# Stepwise changes to a nanobody against a bacterial rRNA methyltransferase

The target is bacterial ribosomal RNA small subunit methyltransferase I.

Target sequence: MAKISFKVVSIPGQLYIVSTPIGNLEDISIRALNVLKEVDLIACENIGLSGRLLKKYDIQTKRIKYSDHNESYKSNKIVDLIAKGKNIALISDAGTPCISDPGYRLVNKANRRSIKVNSIPGPSSVISSLSVSGLPTDRFMFLGFVPKKKGRKKFLQYMSEIKNSTLVVFESPVRFIKLLNDIKIYLGNRIISVCREITKVYDEVYLGTVEECLTHFSEKTVKGEITIVISKEGYRL

Starting nanobody, numbered sequentially along the chain: QVQLVESGGGLVQAGGSLRLSCAASGFFDEFSSLYWYRQAPGKEREWVAAIDYKDGDTEYADSVKGRFTISRDNAKNTVYLQMNSLKPEDTAVYYCYVDSVSDYWGQGTQVTVSA

Predicted structure:
């Protein structure tokens, strides 16, 4: 690649929301790499996990911890630094920050202070799963993780009431088979796409009815977080 | 690695005062902050106060402003929470927390404010 003499981060006092890989480190964009090298600080959720990505690409930018636990106070400190002219990037452990990850409070506070917030687009397990799901994507609703215990029944009932939209949920491998059974009970034998380990060695996308998915996955050891794309009511292949 | 040990909790009448201490050991970087959190029975843990390691800036939750003061003794590596004009609503387990390389929590100390 030719040497680039232009700085991507040329205007002081801005916030950058930077998407990172969801499994394959080669999925980071060139613009994301340049921004991460050029900002004054990188706010990140897990300093250890971000270290592998940053080391691979020789990014030596100083990191500051930003998590659910420190978000209320640390967001004020970050906004103050930006207001004094610092350029700060936000990353999550994987994918796009603020989407089921810490950061929306920081972005909200930055906007209220008229700080420019820049999107550096890239990987998202939600969008990646939708794109390979084989299900309609003209309307979809991302509902996050299905609750483990408290509120799970109400959440499943709520899902059943959404009839005209593709649904996207996350689930852990431990509760995956339970969730397939719950979907069958509350939503019926819908057409679903089970997306696991997207961009990784054991990448799998399985499209079928809930019953077909139960048969396919019941005798398998499933690893990693799972994204389930659920067709709208009445959808047929 | 950081270790945190809280002390100074107890039973106090409404309107009274208590001082909590958090003895900290381990490494802090210049962006680390020290915090007090509390958790009342049946409620979620909530932030109470924070103090920056480097510059000593402080911030407080609205519910405690003017009544609580967070401070720090750099020589003893100890964080304090002076709680004045205590109310029954302040009854909770109080936790010390530090955001360094990782999230570090103390075991908590019980504060009970009787009417």
């Amino acid at each position: 690649m030719a040497k680039i003499s232009f700085k991507v981060v040329s205007i002081p006092g801005q916030l950058y929301i930077v998407s990172t890989p969801i499994g394959n480190l080669e999925d980071i964009s060139i613009r994301a790499l340049n921004v991460l090298k050029e900002v004054d600080l990188i706010a990140c959720e897990n300093i250890g996990l971000s270290g592998r990505l940053l080391k691979k690409y020789d990014i030596q930018t100083k990191r500051i911890k930003y998590s659910d636990h420190n978000e209320s106070y640390k967001s004020n400190k970050i906004v103050d630094l930006i207001a004094k002219g610092k350029n700060i990037a936000l990353i999550s452990d994987a994918g796009t920050p603020c989407i089921s990850d810490p950061g929306y409070r920081l972005v909200n506070k930055a906007n209220r202070r008229s700080i420019k917030v820049n999107s550096i687009p890239g990987p998202s397990s939600v969008i990646s799963s939708l794109s390979v799901s084989g299900l309609p994507t003209d309307r979809f609703m991302f509902l996050g993780f299905v609750p483990k215990k408290k509120g799970r029944k109400k959440f499943l009932q709520y899902m059943s009431e959404i009839k005209n939209s593709t649904l996207v949920v996350f689930e852990s491998p431990v509760r995956f088979i339970k969730l397939l059974n719950d979907i069958k009970i509350y939503l019926g034998n819908r057409i679903i796409s089970v997306c696991r380990e997207i961009t990784k060695v054991y990448d799998e996308v399985y499209l079928g009815t809930v019953e077909e998915c139960l048969t396919h996955f019941s005798e398998k050891t499933v690893k990693g977080e799972i994204t389930i794309v659920i067709s709208k009511e009445g959808y047929r292949l | 690695q950081v270790q945190l040990v809280e002390s100074g909790g107890g039973l106090v009448q409404a309107g009274g005062s208590l001082r909590l201490s958090c003895a900290a050991s381990g490494f802090f970087d210049e962006f680390s902050s020290l915090y007090w959190y509390r958790q009342a029975p049946g409620k979620e843990r909530e932030w109470v106060a924070a103090i920056d390691y480097k510059d000593g800036d402080t911030e407080y939750a609205d519910s405690v402003k003017g009544r609580f003061t967070i401070s720090r003794d750099n020589a003893k590596n100890t964080v304090y929470l002076q709680m004045n004009s205590l109310k029954p609503e302040d009854t909770a387990v109080y936790y010390c927390y530090v955001d360094s390389v990782s999230d570090y929590w103390g075991q908590g100390t019980q504060v009970t404010v009787s009417a």

All structures and binding outcomes here are computed estimates, and none has been tested by experiment.

## 1. S to E at position 100

The first design changes S to E at position 100 in the binder's CDR3, where the serine only grazes target I47 and K65. Of the two, the starting nanobody and the variant, the better predicted binder is the starting nanobody, which remains the incumbent. The variant has no reliable modeled pose, and the serine's faint contacts do not explain the loss.

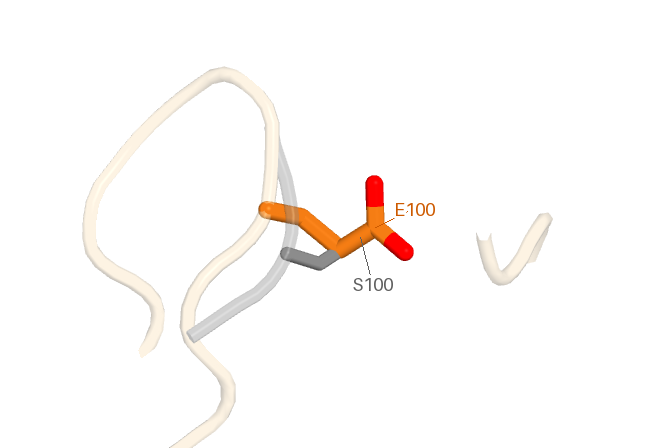
S to E at position 100, with no target residue near enough to draw; close-ups show the old side chain in gray, the new one in orange and any target residues in blue. These views use one predicted model apiece and draw its polar contacts as dashes; the text goes by what most predictions agree on, which may be fewer bonds.

## 2. Y to L at position 97

This design changes Y to L at position 97 in CDR3, where the tyrosine rests against target H69 and N70. The variant is predicted to engage the target far less strongly than the incumbent does and is dropped. It cannot be placed on the target with confidence. A branched aliphatic side chain is probably a poor substitute for the flat ring beside the histidine.

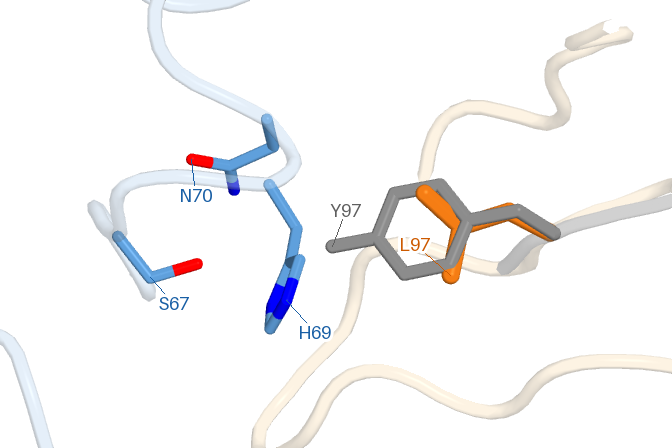
Y to L at position 97, overlaid on the incumbent's pose, with target S67, H69 and N70.

## 3. F to Y at position 31 and Y to A at position 35

Two CDR1 changes come together: F to Y at position 31 and Y to A at position 35. Binder F31 lies against target L41, K62 and I64 and makes a backbone hydrogen bond to K74, while binder Y35 contacts target Y73. With both applied, predicted binding is greatly enhanced, and this design becomes the incumbent.

Y31 keeps the phenylalanine's contacts and also reaches target L81, and A35 still touches target Y73. Elsewhere, binder D55 gains a salt bridge to target K77, binder E59 packs against target N76, and binder Y97 loses its packing with target N70. A hydrogen bond to target Y73 passes from binder D52 to D99. Wider coverage at 31 or reduced crowding at 35 could account for the gain, but neither change is tested alone.

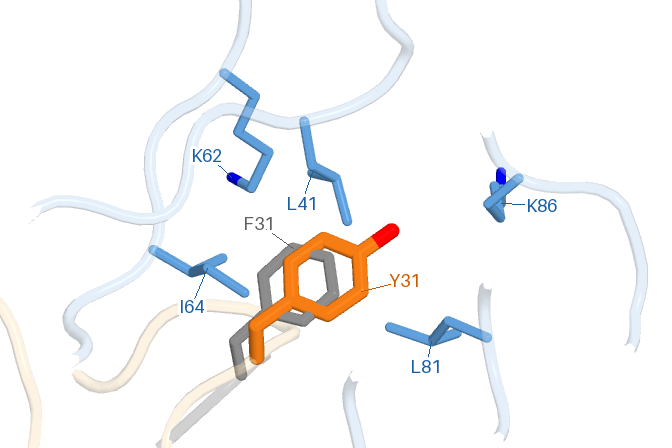
F to Y at position 31, with target L41, K62, I64, L81 and K86.

## 4. S to A at position 33

The change is S to A at position 33 in CDR1, where the serine touches target Y73 and hydrogen-bonds to K74. Computed affinity for the target is about the same, so the incumbent stays. A33 retains the packing but lacks the hydrogen bond, which suggests that this bond contributes little.

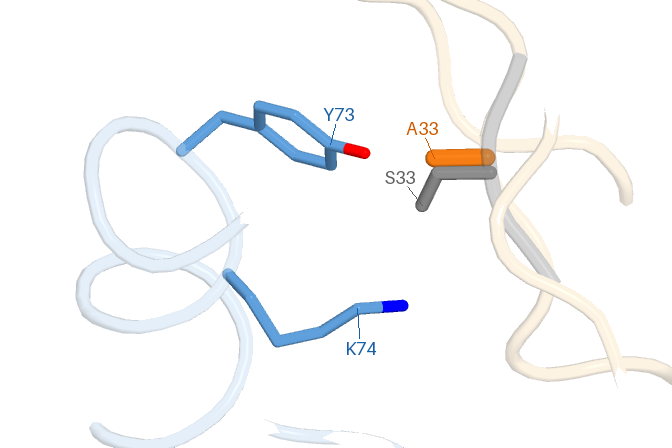
S to A at position 33, with target Y73 and K74.

## 5. D to Q at position 103

This design changes D to Q at position 103 in CDR3. The aspartate sits against target K65 and H69 and forms a salt bridge with the lysine. Between incumbent and variant, the better predicted binder is by far the incumbent, which is retained. No dependable pose emerges for the variant. Glutamine is longer and uncharged, so loss of the salt bridge is the likely cause.

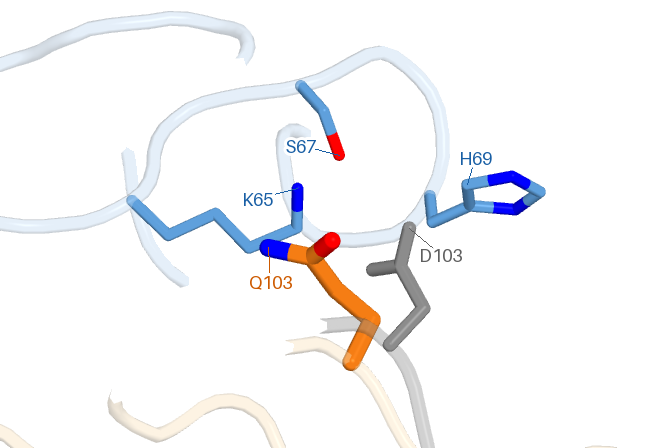
D to Q at position 103, overlaid on the incumbent's pose, with target K65, S67 and H69.

## 6. D to E at position 55

In CDR2, D to E at position 55 lengthens a side chain that forms a salt bridge with target K77. The variant is expected to engage the target about as strongly as the incumbent does and is not adopted. E55 makes the same bridge, probably because the flexible lysine can meet a carboxylate at either length.

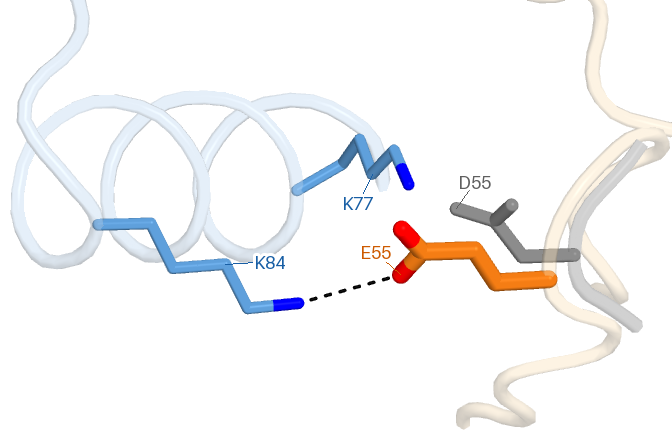
D to E at position 55, with target K77 and K84.

## 7. D to M at position 99

The change is D to M at position 99 in CDR3. The aspartate packs against target N70, hydrogen-bonds to N70 and Y73, and forms a salt bridge with K74. With methionine in place, predicted binding is sharply reduced, and D99 is kept. The variant's placement is uncertain. Methionine has no charge and hydrogen-bonds poorly, so it probably leaves this polar cluster without a partner.

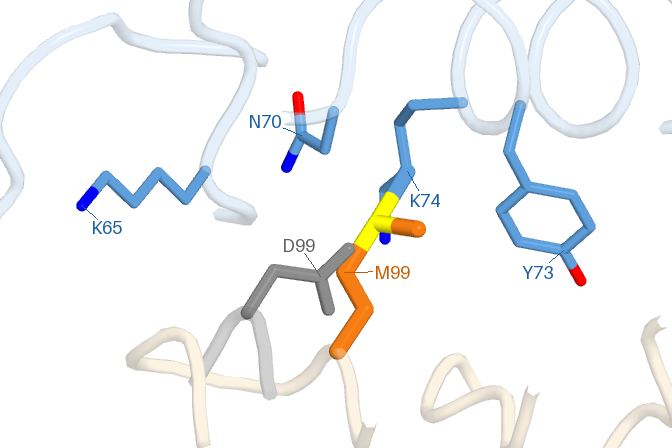
D to M at position 99, with target K65, N70, Y73 and K74.

## 8. Y to D at position 97

This design changes Y to D at position 97, whose ring contacts target H69 and Y73 in the incumbent. Predicted affinity worsens, and the change is discarded. D97 only brushes target Y73, and binder D103 loses its packing with target H69. Binder Y37 now packs against that histidine, and binder D29 gains packing and a salt bridge with target K62, but these apparently do not make up for the ring. The contacts do not explain why aspartate costs less than leucine does.

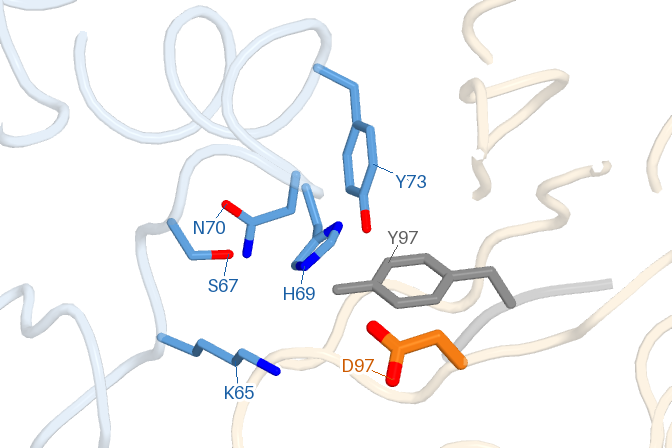
Y to D at position 97, with target K65, S67, H69, N70 and Y73.

## 9. D to F at position 52

In CDR2, D to F at position 52 replaces a residue that lies against target K77 and forms a salt bridge with it. Of the two designs, the better predicted binder is the variant, which becomes the incumbent.

F52 packs against target Y73, K74 and K77, while binder D57 picks up a salt bridge to K77. Binder S33 shifts its hydrogen bond from target K74 to Y73, and packing with target N70 passes from binder D99 to Y97. The new ring probably suits the surface formed by the target's tyrosine and the hydrocarbon stems of its lysines, while nearby binder aspartates satisfy the charge.

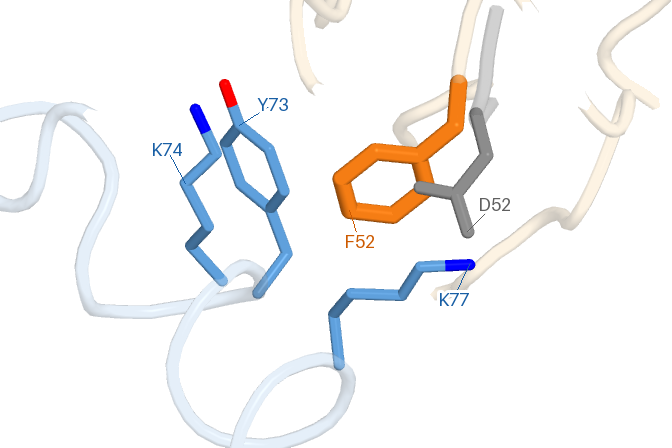
D to F at position 52, with target Y73, K74 and K77.

## 10. E to V at position 59 and D to A at position 99

This design pairs E to V at position 59 in CDR2 with D to A at position 99 in CDR3. Binder E59 touches target Y73 and N76, hydrogen-bonds to N76 and lies near the like-charged D80. Binder D99 has a hydrogen bond to target N70 and a salt bridge to K74. The variant is predicted to engage the target much more weakly than the incumbent does and is set aside. Modeling yields no trustworthy pose. Loss of the carboxylate at 99 may be enough, as design 7 suggests, so the effect of V59 is unknown.

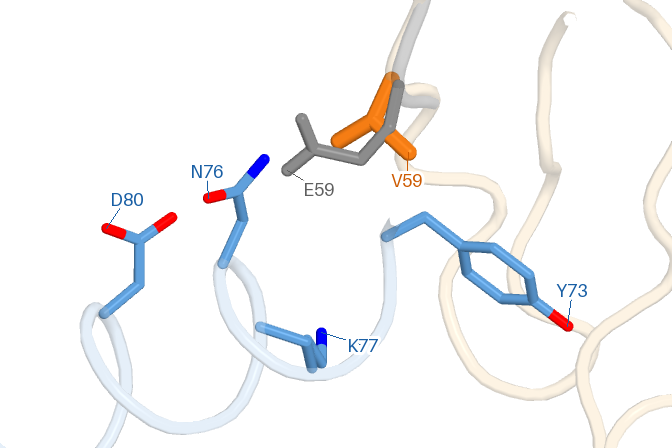
E to V at position 59, overlaid on the incumbent's pose, with target Y73, N76, K77 and D80.

## 11. Y to M at position 97 and S to L at position 100

Two CDR3 changes are combined: Y to M at position 97 and S to L at position 100. The tyrosine rests on target H69 and N70, and the serine skims target I47 and K65. With both applied, binding is expected to be reduced, and the incumbent stands.

M97 makes only slight contact with target Y73, and L100 is as peripheral as the serine. Binder D103 trades packing for a hydrogen bond with target H69. Binder Y31 loses its backbone hydrogen bond to target K74, and binder S33 its packing with target Y73. The missing ring at 97 is again a plausible cause, although L100 may contribute.

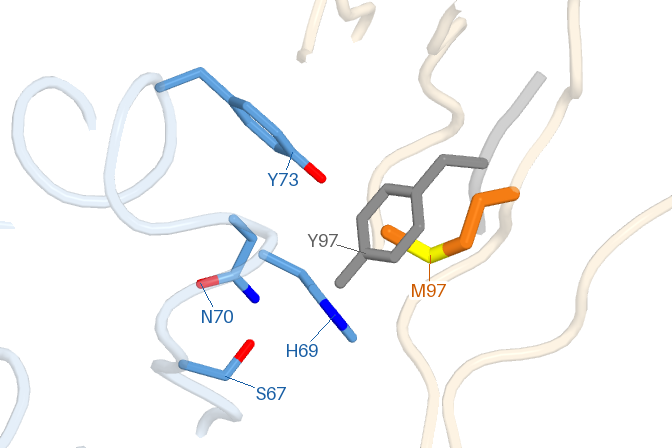
Y to M at position 97, with target S67, H69, N70 and Y73.

## 12. S to A at position 102

The change is S to A at position 102 in CDR3, which scarcely reaches target K65. Predicted affinity is essentially maintained, and the incumbent keeps its serine. A102 has the same marginal contact, suggesting that the hydroxyl matters little.

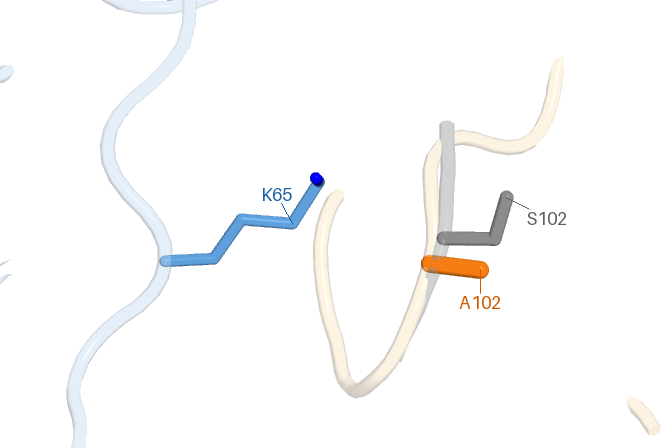
S to A at position 102, with target K65.

## 13. V to D at position 101

This design changes V to D at position 101 in CDR3, where the valine makes glancing contact with target I47 and K65. Between incumbent and variant, the better predicted binder is the variant, and it is carried forward.

D101 touches the same residues just as lightly. Binder E30 loses its salt bridge with target K62, binder W47 loses its packing with target S72, and binder E59 is no longer close to target D80. These contacts do not clearly explain the gain. Longer-range attraction to the lysine-rich site or eased repulsion at D80 may play a part.

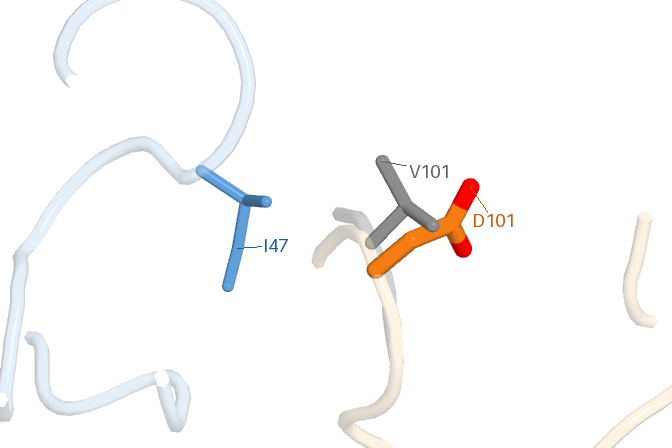
V to D at position 101, with target I47.

## 14. Y to D at position 31

In CDR1, Y to D at position 31 replaces a residue that covers target L41, K62, I64 and L81 and makes a backbone hydrogen bond to K74. The variant is predicted to engage the target less strongly than the incumbent does and is not kept.

D31 forms a salt bridge with target K62 and still touches I64, but gives up L41, L81 and the backbone bond. Binder E30 and W47 regain their contacts with target K62 and S72, while binder K54 comes near the like-charged K62. Salt bridges apparently cannot replace a ring on this largely hydrophobic patch.

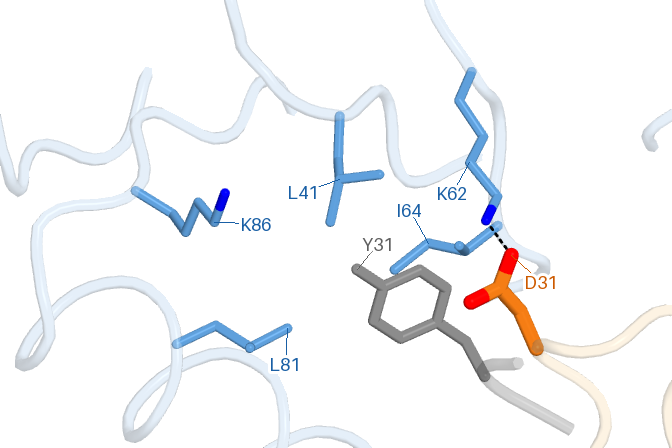
Y to D at position 31, with target L41, K62, I64, L81 and K86.

## Resulting design and target preferences

Design 13 is the best overall and is predicted to bind far better than the starting nanobody. It carries F to Y at position 31, Y to A at position 35, D to F at position 52 and V to D at position 101.

Final sequence: QVQLVESGGGLVQAGGSLRLSCAASGFFDEYSSLAWYRQAPGKEREWVAAIFYKDGDTEYADSVKGRFTISRDNAKNTVYLQMNSLKPEDTAVYYCYVDSDSDYWGQGTQVTVSA

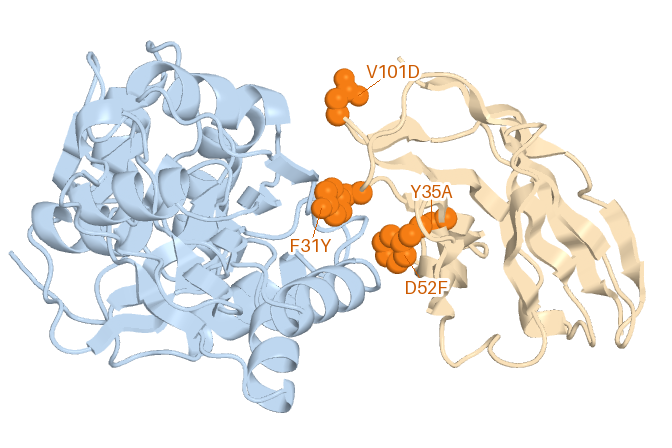
The final complex, with the target in pale blue, the binder in pale orange and the side chains that differ from the start as orange spheres.

The predictions favor aromatic side chains at binder position 31, over target L41, I64 and L81; at 52, against target Y73, K74 and K77; and at 97, beside target H69 and N70. They also favor aspartates at binder positions 99 and 103, paired with target K74 and K65 respectively, and at the peripheral position 101. Alanine at 35 is supported only in combination with Y31. Either acid serves at 55, and alanine is tolerated at 33 and 102.

The changes to avoid, on these predictions, are replacing the rings at 31 or 97 with nonaromatic side chains and neutralizing 99 or 103. Negative charge is not a general remedy for this lysine-rich surface: glutamate is disfavored at 100, and at 31 and 52 a ring is predicted to outperform an aspartate even when the aspartate forms a salt bridge.